Engineer: The target is a UbiC transcription regulator-associated domain-containing protein from Devosiaceae: MAADSEGWGMGLQFEVVDLRTDLICASEMVEGAASPEEAARRVLGIDVFRSGKRQDLVARVYWQRRGEPKNMVRLYSRPYFQ

The starting antibody Fv, numbered sequentially along each chain, is: VH: QVQLQESGPGLVKPSETLSLTCTVSGFSMRPYDLHWVRQAPGKGLEWLGVIDYDGGTTYNTPFTSRLTISVDTSKNQFSLKLSSVTAADTAVYYCAREDLTYFAHWGQGTLVTVSS VL: EIVLTQSPDFQSVTPKEKVTITCRASQSVRRRFHWYQQKPDQSPKLLIKHASTLQSGIPSRFSGSGSGTDFTLTINSLEAEDAATYYCQQNYDDPFTFGQGTKLEIK

A model of the two together, with the target as the first chain:
């Protein structure tokens, strides 16, 4: 495998699953983002938030540091308000 | 070999607390939301609530004052406590794993009877 | 709370015939909508996810359609093993809700 070793050692790779489309199983890999929110923003083209109503759920973002458990966050298009 | 298995007492007295544990195997709990669903004899399915790996919970409205869901990742377990039970809480209780909004993996279910 | 109403509640069906079960949501759930099969003394089994996507291992005689408020589960050529209760389910908004169930029996 002729992978770019700088990409492997420099940052996290995020898998962004866009839940807004009929093709929910489709995902996009994002490299070099500083956060799962930034990764989602690049894919979705909108601002996203860590909390919200389920109706506003727009993405799940996965990542895994070497030797650690896999992580997931849910991201919302609008923050939760009362 | 994803597995979920409910365990706990099958008989609980009225006014006491129903306590169940779901033990999981074949997957890491962290990337999944974990749910409790129940079914009264001869009735339909009723969603109770969900917990994520960080301990965030959401409960169905009728249960918000009586239901607690918790997780113990070191034991591969998550649990349900339902306080002040009545005969209306007699049901088969299922744990289930949510994958991308749906429930593909369920426990076998355990019947809990609330009776004097 | 989003109410899911299934039709019919009960149906007795001849093998090899086409069966249609409908589910109507009280408001749009887009495609965050799923179908389950449950046989006596068993856990629910996922059949169709996201309105129309067949779950792995489910026979191709099962199909789903719809979005928004009106959804349909179709069994194109009923087999004896399909006698069960079928539930629709939405997870568009909390709380998650299920339809009341449709029981299919074989004539």
């Amino acid at each position: 495998m002729a992978a770019d070793s700088e990409g492997w050692g420099m940052g996290l790779q995020f898998e962004v699953v866009d839940l807004r489309t009929d093709l929910i199983c489709a995902s996009e890999m994002v490299e070099g983002a500083a956060s799962p929110e930034e990764a989602a923003r690049r894919v979705l083209g909108i601002d996203v938030f860590r909390s919200g109503k389920r109706q506003d759920l727009v993405a799940r973002v996965y990542w895994q540091r070497r030797g650690e458990p896999k992580n997931m966050v849910r991201l919302y298009s609008r923050p939760y308000f009362q | 070999q994803v597995q979920l298995q409910e365990s706990g007492p099958g008989l609980v007295k009225p006014s006491e607390t129903l306590s169940l544990t779901c033990t999981v195997s074949g997957f890491s709990m962290r990337p999944y939301d974990l749910h409790w669903v129940r079914q009264a004899p001869g009735k339909g399915l009723e969603w109770l609530g969900v917990i994520d790996y960080d301990g965030g919970t959401t409960y169905n409205t009728p249960f918000t004052s009586r239901l607690t869901i918790s997780v113990d990742t070191s034991k591969n377990q998550f649990s349900l406590k339902l306080s002040s039970v009545t005969a209306a809480d007699t049901a088969v209780y299922y744990c289930a794993r949510e994958d991308l909004t749906y429930f593909a993996h369920w426990g076998q279910g355990t019947l809990v009877t609330v009776s004097s | 709370e989003i109410v899911l109403t299934q039709s019919p509640d009960f149906q007795s069906v001849t093998p090899k015939e086409k069966v249609t079960i409908t589910c109507r949501a009280s408001q749009s759930v887009r495609r965050r909508f799923h179908w389950y099969q449950q046989k006596p003394d068993q856990s629910p089994k996922l059949l169709i996810k996201h309105a129309s996507t067949l779950q792995s291992g489910i026979p191709s005689r099962f199909s789903g359609s719809g979005s928004g408020t009106d959804f349909t589960l179709t069994i194109n050529s009923l087999e004896a093993e399909d006698a069960a209760t079928y539930y629709c389910q939405q997870n568009y908004d909390d709380p998650f809700t299920f339809g009341q169930g449709t029981k299919l029996e074989i004539k």

Analyst: Every structure and binding outcome here is a computational prediction, and none comes from an assay.

Engineer: The first round combines VL R32->W and VL N91->D. True or false: the Fv is no longer predicted to bind as well as its parent, the starting design.

Analyst: False; predicted binding is about the same, and the parent stays. In CDR-L1, VL R32 hydrogen-bonds to the backbone of target R54 and L57, whereas tryptophan rests against target L19 and L57. In CDR-L3, VL N91 only grazes target R54, whereas aspartate forms a salt bridge with it. This round cannot separate their effects.

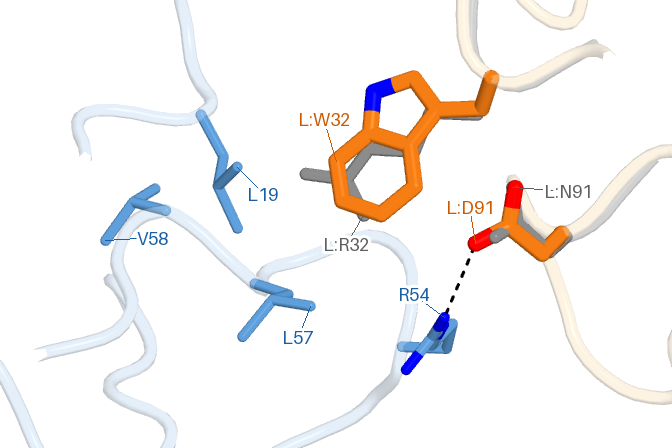
VL R32->W and VL N91->D near target L19, R54 and L57, with old side chains gray, new ones orange and target residues blue. In every panel, a dashed line is a polar contact in that particular model; the description keeps to bonds found in a majority of the models.

Engineer: How does VL N91->D alone look for binding?

Analyst: Promising: predicted binding improves, and this becomes the parent. The aspartate gains a salt bridge and a backbone hydrogen bond to target R54. VH E98 also pairs with that arginine, although VL D94 loses its bridge to it and the positive VL R32 sits close by. Burying an arginine probably calls for a nearby acid, and the tryptophan apparently cancels that benefit in the first round.

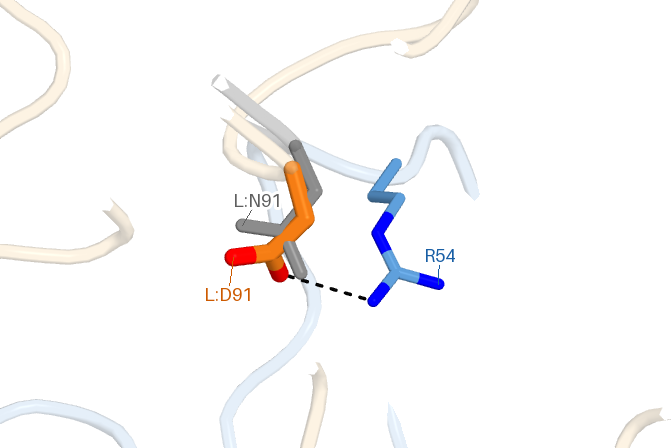
VL N91->D beside target R54.

Engineer: Predict the consequence of VH D33->K for target engagement.

Analyst: Much weaker engagement is expected, so the aspartate stays. From CDR-H1, VH D33 bridges to both target R60 and R74. The lysine variant has no reliable bound structure, plausibly because it puts a positive charge against two others.

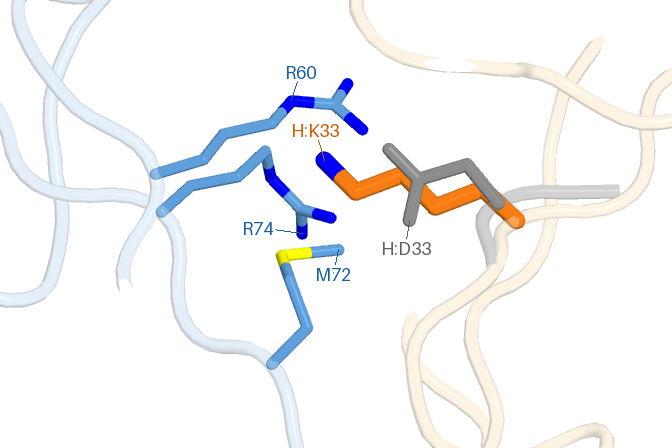
VH D33->K laid onto the parent's pose, near target R60, M72 and R74.

Engineer: True or false: with VH Y53->H, predicted binding falls below the parent's.

Analyst: False; it is predicted to bind better, and the edit carries forward. This CDR-H2 tyrosine lies against target M72, while the smaller histidine hardly reaches it. The contacts do not explain the gain.

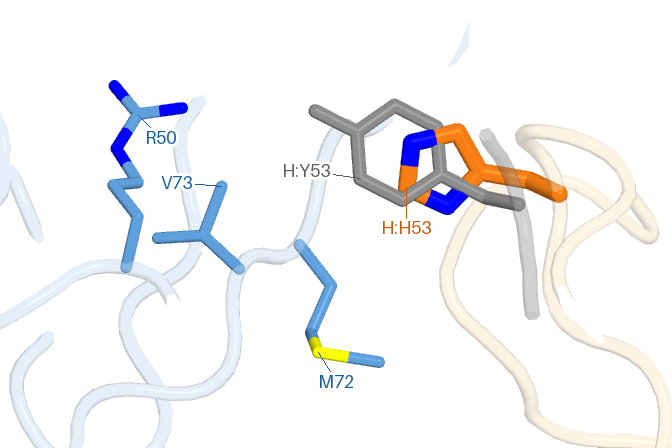
VH Y53->H near target R50, M72 and V73.

Engineer: How does VH S28->Y look for binding?

Analyst: Poor; modelled binding deteriorates, and serine stays. VH S28 in CDR-H1 just brushes P69 in a target loop. Tyrosine settles against that proline, often a favorable pairing for an aromatic ring, so the contacts leave the loss unexplained.

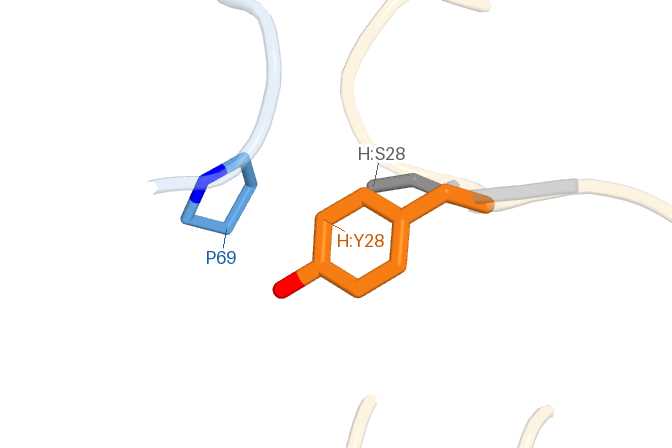
VH S28->Y beside target P69.

Engineer: Predict what VL Y92->T with VL F96->L does to engagement.

Analyst: Weaker engagement is predicted, and neither CDR-L3 edit is kept. VL Y92 leans on Q55 in a target helix, and their backbones share a hydrogen bond. Threonine only skims target R54 and Q55. Leucine preserves the contact of VL F96 with target R54, and VL D94 regains its salt bridge there. Losing the hold on target Q55 may be the cost, but neither edit is isolated.

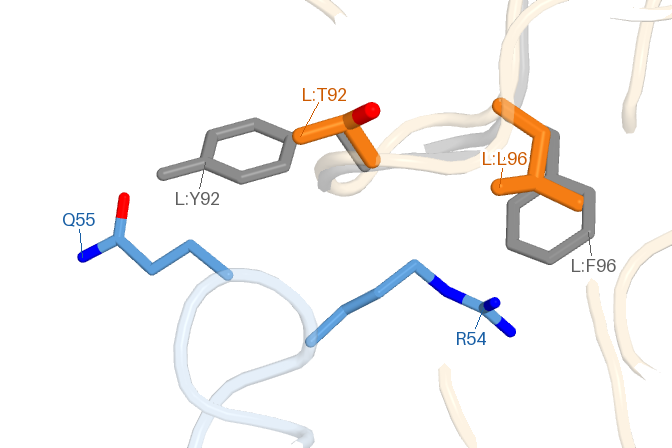
VL Y92->T and VL F96->L beside target R54 and Q55.

Engineer: True or false: with VH P31->W, the Fv is expected to bind less well than the parent.

Analyst: True, far less well in the prediction, so proline stays. VH P31 in CDR-H1 nestles against target Y62 and K70. Tryptophan still contacts target K70 and adds a hydrogen bond to its backbone, but loses target Y62. The compact proline ring probably fits where a bulky indole cannot.

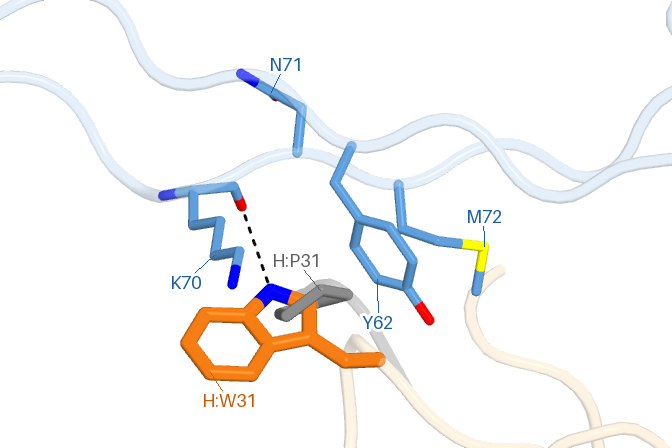
VH P31->W near target Y62, K70, N71 and M72.

Engineer: How does VH E98->Y look for binding?

Analyst: Very poor; computed binding deteriorates sharply, and the parent stands. VH E98 in CDR-H3 forms salt bridges with target R54 and R60. With tyrosine, the Fv cannot be placed on the target with confidence. A large neutral ring would presumably leave both arginines short of a countercharge.

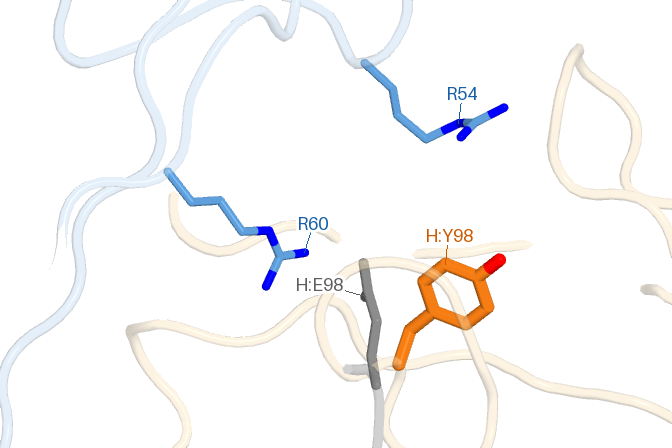
VH E98->Y beside target R54 and R60.

Engineer: Predict the consequence of VH D33->E together with VH H53->Y.

Analyst: Engagement is predicted to weaken, so both are dropped. Glutamate keeps the aspartate's bridges to target R60 and R74 and presses against target M72 and R74. The restored tyrosine turns a glancing touch on target M72 into packing and a hydrogen bond to its backbone. These added contacts do not account for the decline.

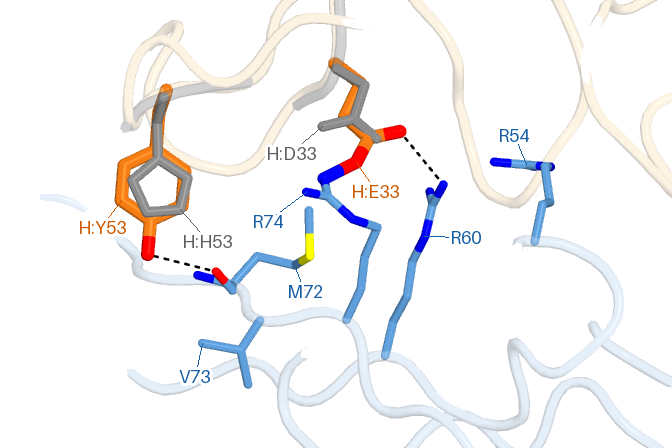
VH D33->E and VH H53->Y near target R60, M72 and R74.

Engineer: True or false: with VH S28->F, modelled binding falls short of the parent's.

Analyst: True, it is modelled to bind less well, and serine stays again. Its faint touch on target P69 gives way to no lasting contact. Both aromatic replacements fare worse, with or without packing, which suggests this position prefers something small.

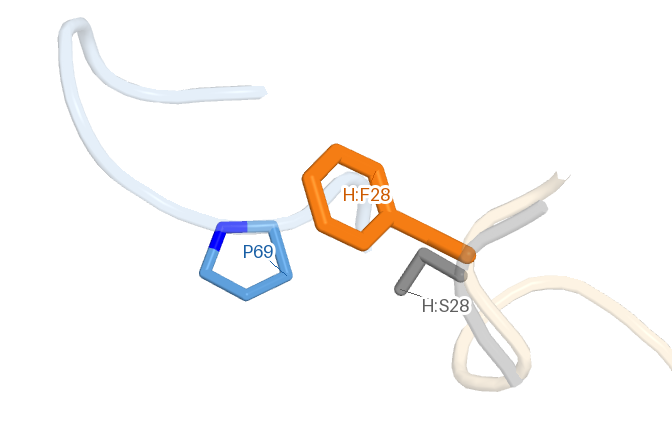
VH S28->F near target P69.

Engineer: How does VH D33->E look by itself?

Analyst: Very poor; predicted binding drops steeply, and aspartate stays. Glutamate lies against target M72 and R74 and still bridges to the latter, but loses target R60. VH D52 also loses its bridge to target R74. The charge is unchanged, so the extra methylene probably misplaces the carboxylate. The loss is milder alongside VH Y53, suggesting that the two positions influence each other.

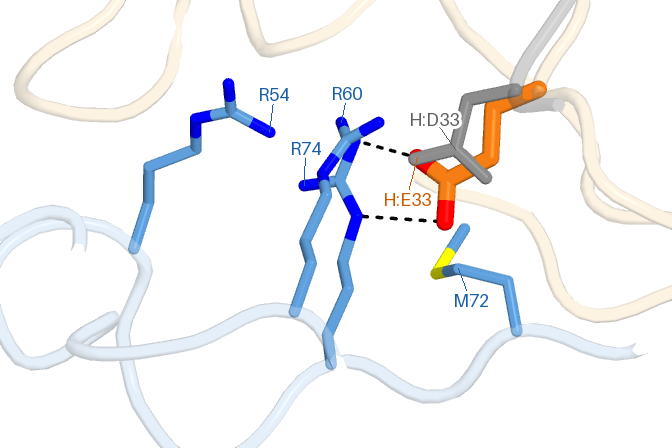
VH D33->E near target R54, R60, M72 and R74.

Engineer: Predict the effect of VL D91->R on engagement.

Analyst: Far weaker engagement is expected, and the edit is dropped. The parent's aspartate holds target R54 through a salt bridge and a backbone hydrogen bond. Arginine yields no dependable complex, likely because attraction turns into repulsion.

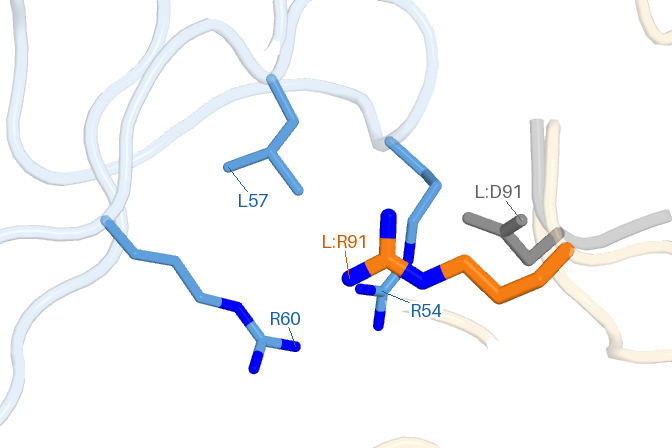
VL D91->R near target R54, L57 and R60.

Engineer: True or false: with VL D91->L, the Fv is predicted to lose ground against the parent.

Analyst: True, predicted binding is far weaker, so aspartate remains. Leucine cannot form the salt bridge to target R54, and again no convincing bound arrangement emerges. Since leucine is neutral, repulsion cannot be the whole story. The site seems to need a polar group, preferably an acid.

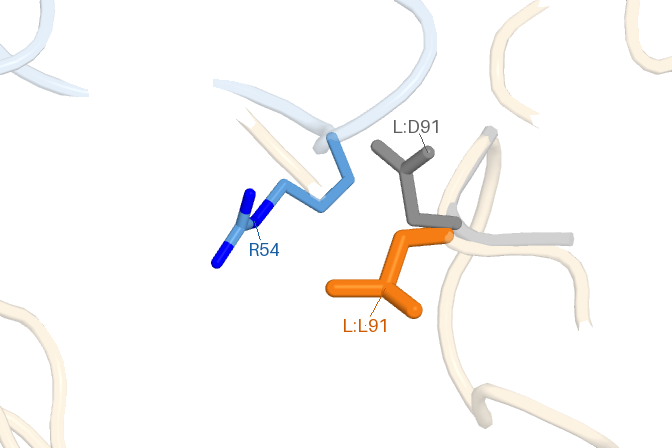
VL D91->L beside target R54.

Engineer: How do VH R30->W and VH T101->Y look together?

Analyst: Very poor; modelled binding deteriorates greatly, and neither is kept. In the parent, VH R30 in CDR-H1 lies along target P69 and hydrogen-bonds to target N71, while VH T101 in CDR-H3 meets target L19. The variant's placement is too uncertain to read contacts from. Either large ring might crowd the interface, but the blame cannot be divided.

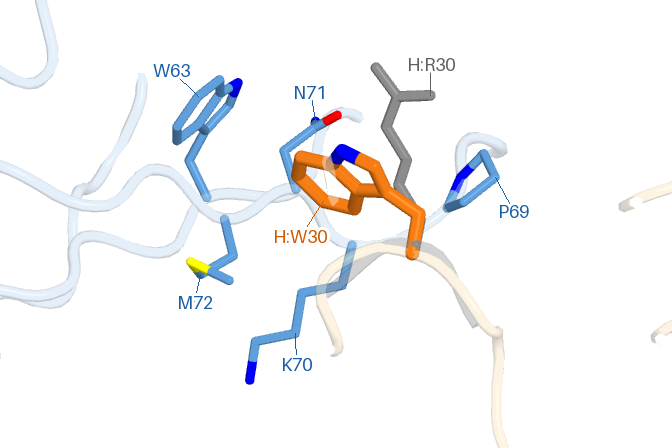
VH R30->W laid onto the parent's pose, near target P69, K70 and N71.

Engineer: Predict the consequence of VH D52->F for engagement.

Analyst: Stronger engagement is predicted, making this the new parent. The CDR-H2 aspartate gives up a salt bridge with target R74, and phenylalanine lies against the same arginine. An aromatic face can suit arginine through a cation–pi interaction. With VH D33 already supplying a countercharge, a ring may be worth more here than a second acid.

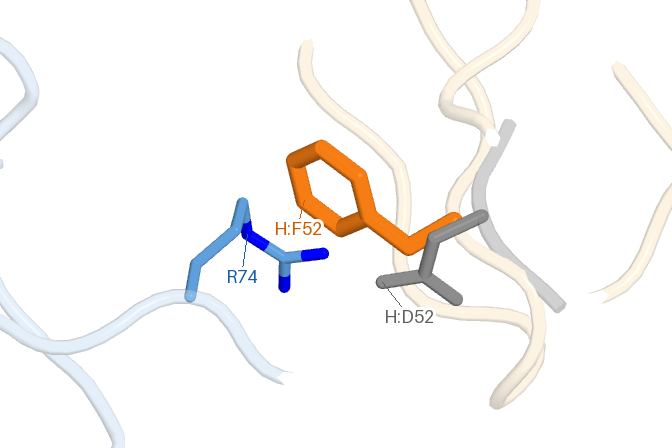
VH D52->F beside target R74.

Engineer: True or false: with VH H53->N and VL R30->K, computed binding drops below the parent's.

Analyst: False; computed binding is better, and both carry forward. VH H53 has no stable target contact in this parent, whereas asparagine hydrogen-bonds to the backbone of M72 in a target strand. In CDR-L1, VL R30 scarcely reaches target R20, whereas lysine rests on target T21. VH D54 also gains a salt bridge to target R74. Any of these could help, so neither edit gets the credit alone.

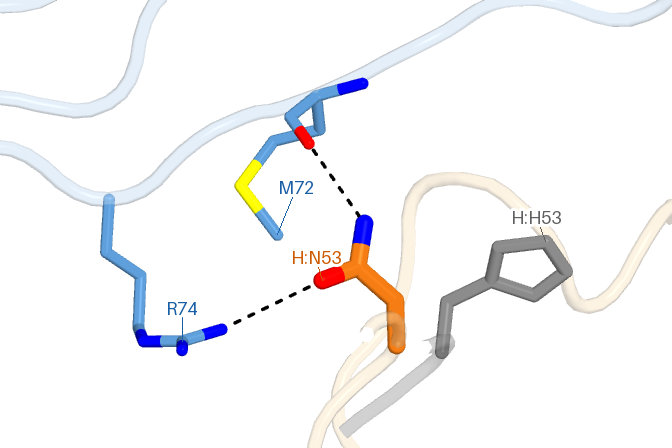
VH H53->N near target M72 and R74.

Engineer: How does VH E98->Y look on this newer parent?

Analyst: Very poor again; predicted binding falls sharply, and glutamate stays. The edit removes the acid that bridges target R54 and R60, and no trustworthy complex results. The gains elsewhere apparently cannot replace that pairing.

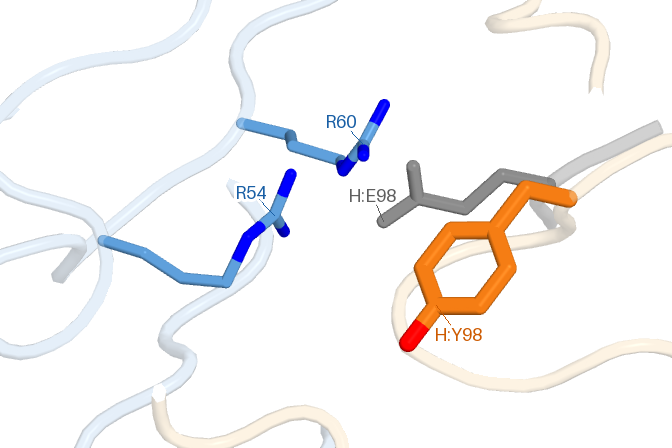
VH E98->Y with target R54 and R60.

Engineer: Predict what VL R31->Y means for engagement.

Analyst: Essentially no change is expected, so the parent stays. VL R31 in CDR-L1 sits against target T21, and tyrosine covers both target T21 and D22. VL H50 and VL T53 gain hydrogen bonds to the backbone of those two residues, respectively. The extra contacts bring no clear benefit, and it is not evident why.

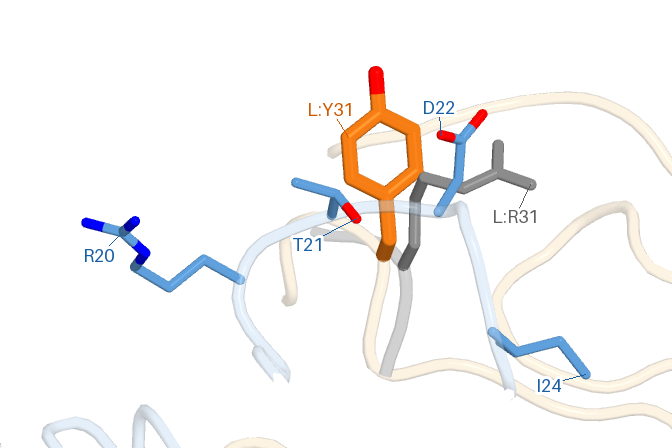
VL R31->Y near target R20, T21, D22 and I24.

Engineer: Which design ranks highest overall?

Analyst: The one carrying VH D52->F, VH Y53->N, VL R30->K and VL N91->D. It is predicted to bind far better than the start, with a confidently modelled interface: VH: QVQLQESGPGLVKPSETLSLTCTVSGFSMRPYDLHWVRQAPGKGLEWLGVIFNDGGTTYNTPFTSRLTISVDTSKNQFSLKLSSVTAADTAVYYCAREDLTYFAHWGQGTLVTVSS VL: EIVLTQSPDFQSVTPKEKVTITCRASQSVKRRFHWYQQKPDQSPKLLIKHASTLQSGIPSRFSGSGSGTDFTLTINSLEAEDAATYYCQQDYDDPFTFGQGTKLEIK

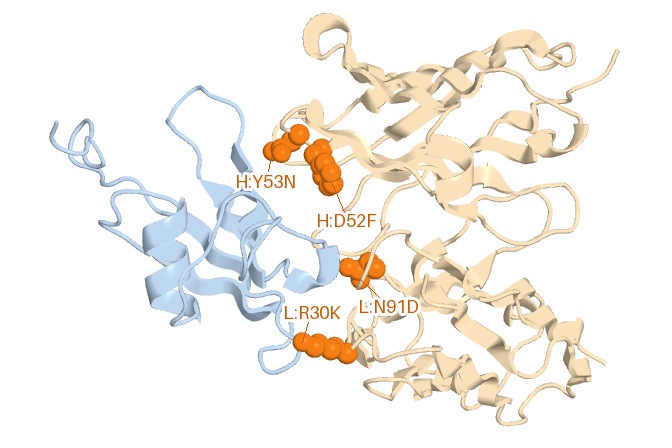
The whole final complex, with the target pale blue, the binder pale orange and side chains that differ from the start as orange spheres.

Engineer: What does this target want from a binder?

Analyst: Above all, the predictions favor well-placed acids facing its arginines: VH D33 for target R60 and R74, VH E98 for target R54 and R60, and VL D91 for target R54. Length matters too, with aspartate preferred over glutamate at VH 33. Not every salt bridge is needed, since phenylalanine at VH 52 outranks aspartate against target R74.

Around that core, they favor compact VH P31 against target Y62 and a small serine at VH 28. Other preferences rest on paired edits: VH N53 with VL K30, the aromatic VL Y92 with VL F96, and VH R30 with VH T101.

They argue against positive charge at VH 33 or VL 91, hydrophobic or aromatic replacements for the acids at VL 91 and VH 98, and large rings at VH 28 or VH 31, even where those rings add a contact.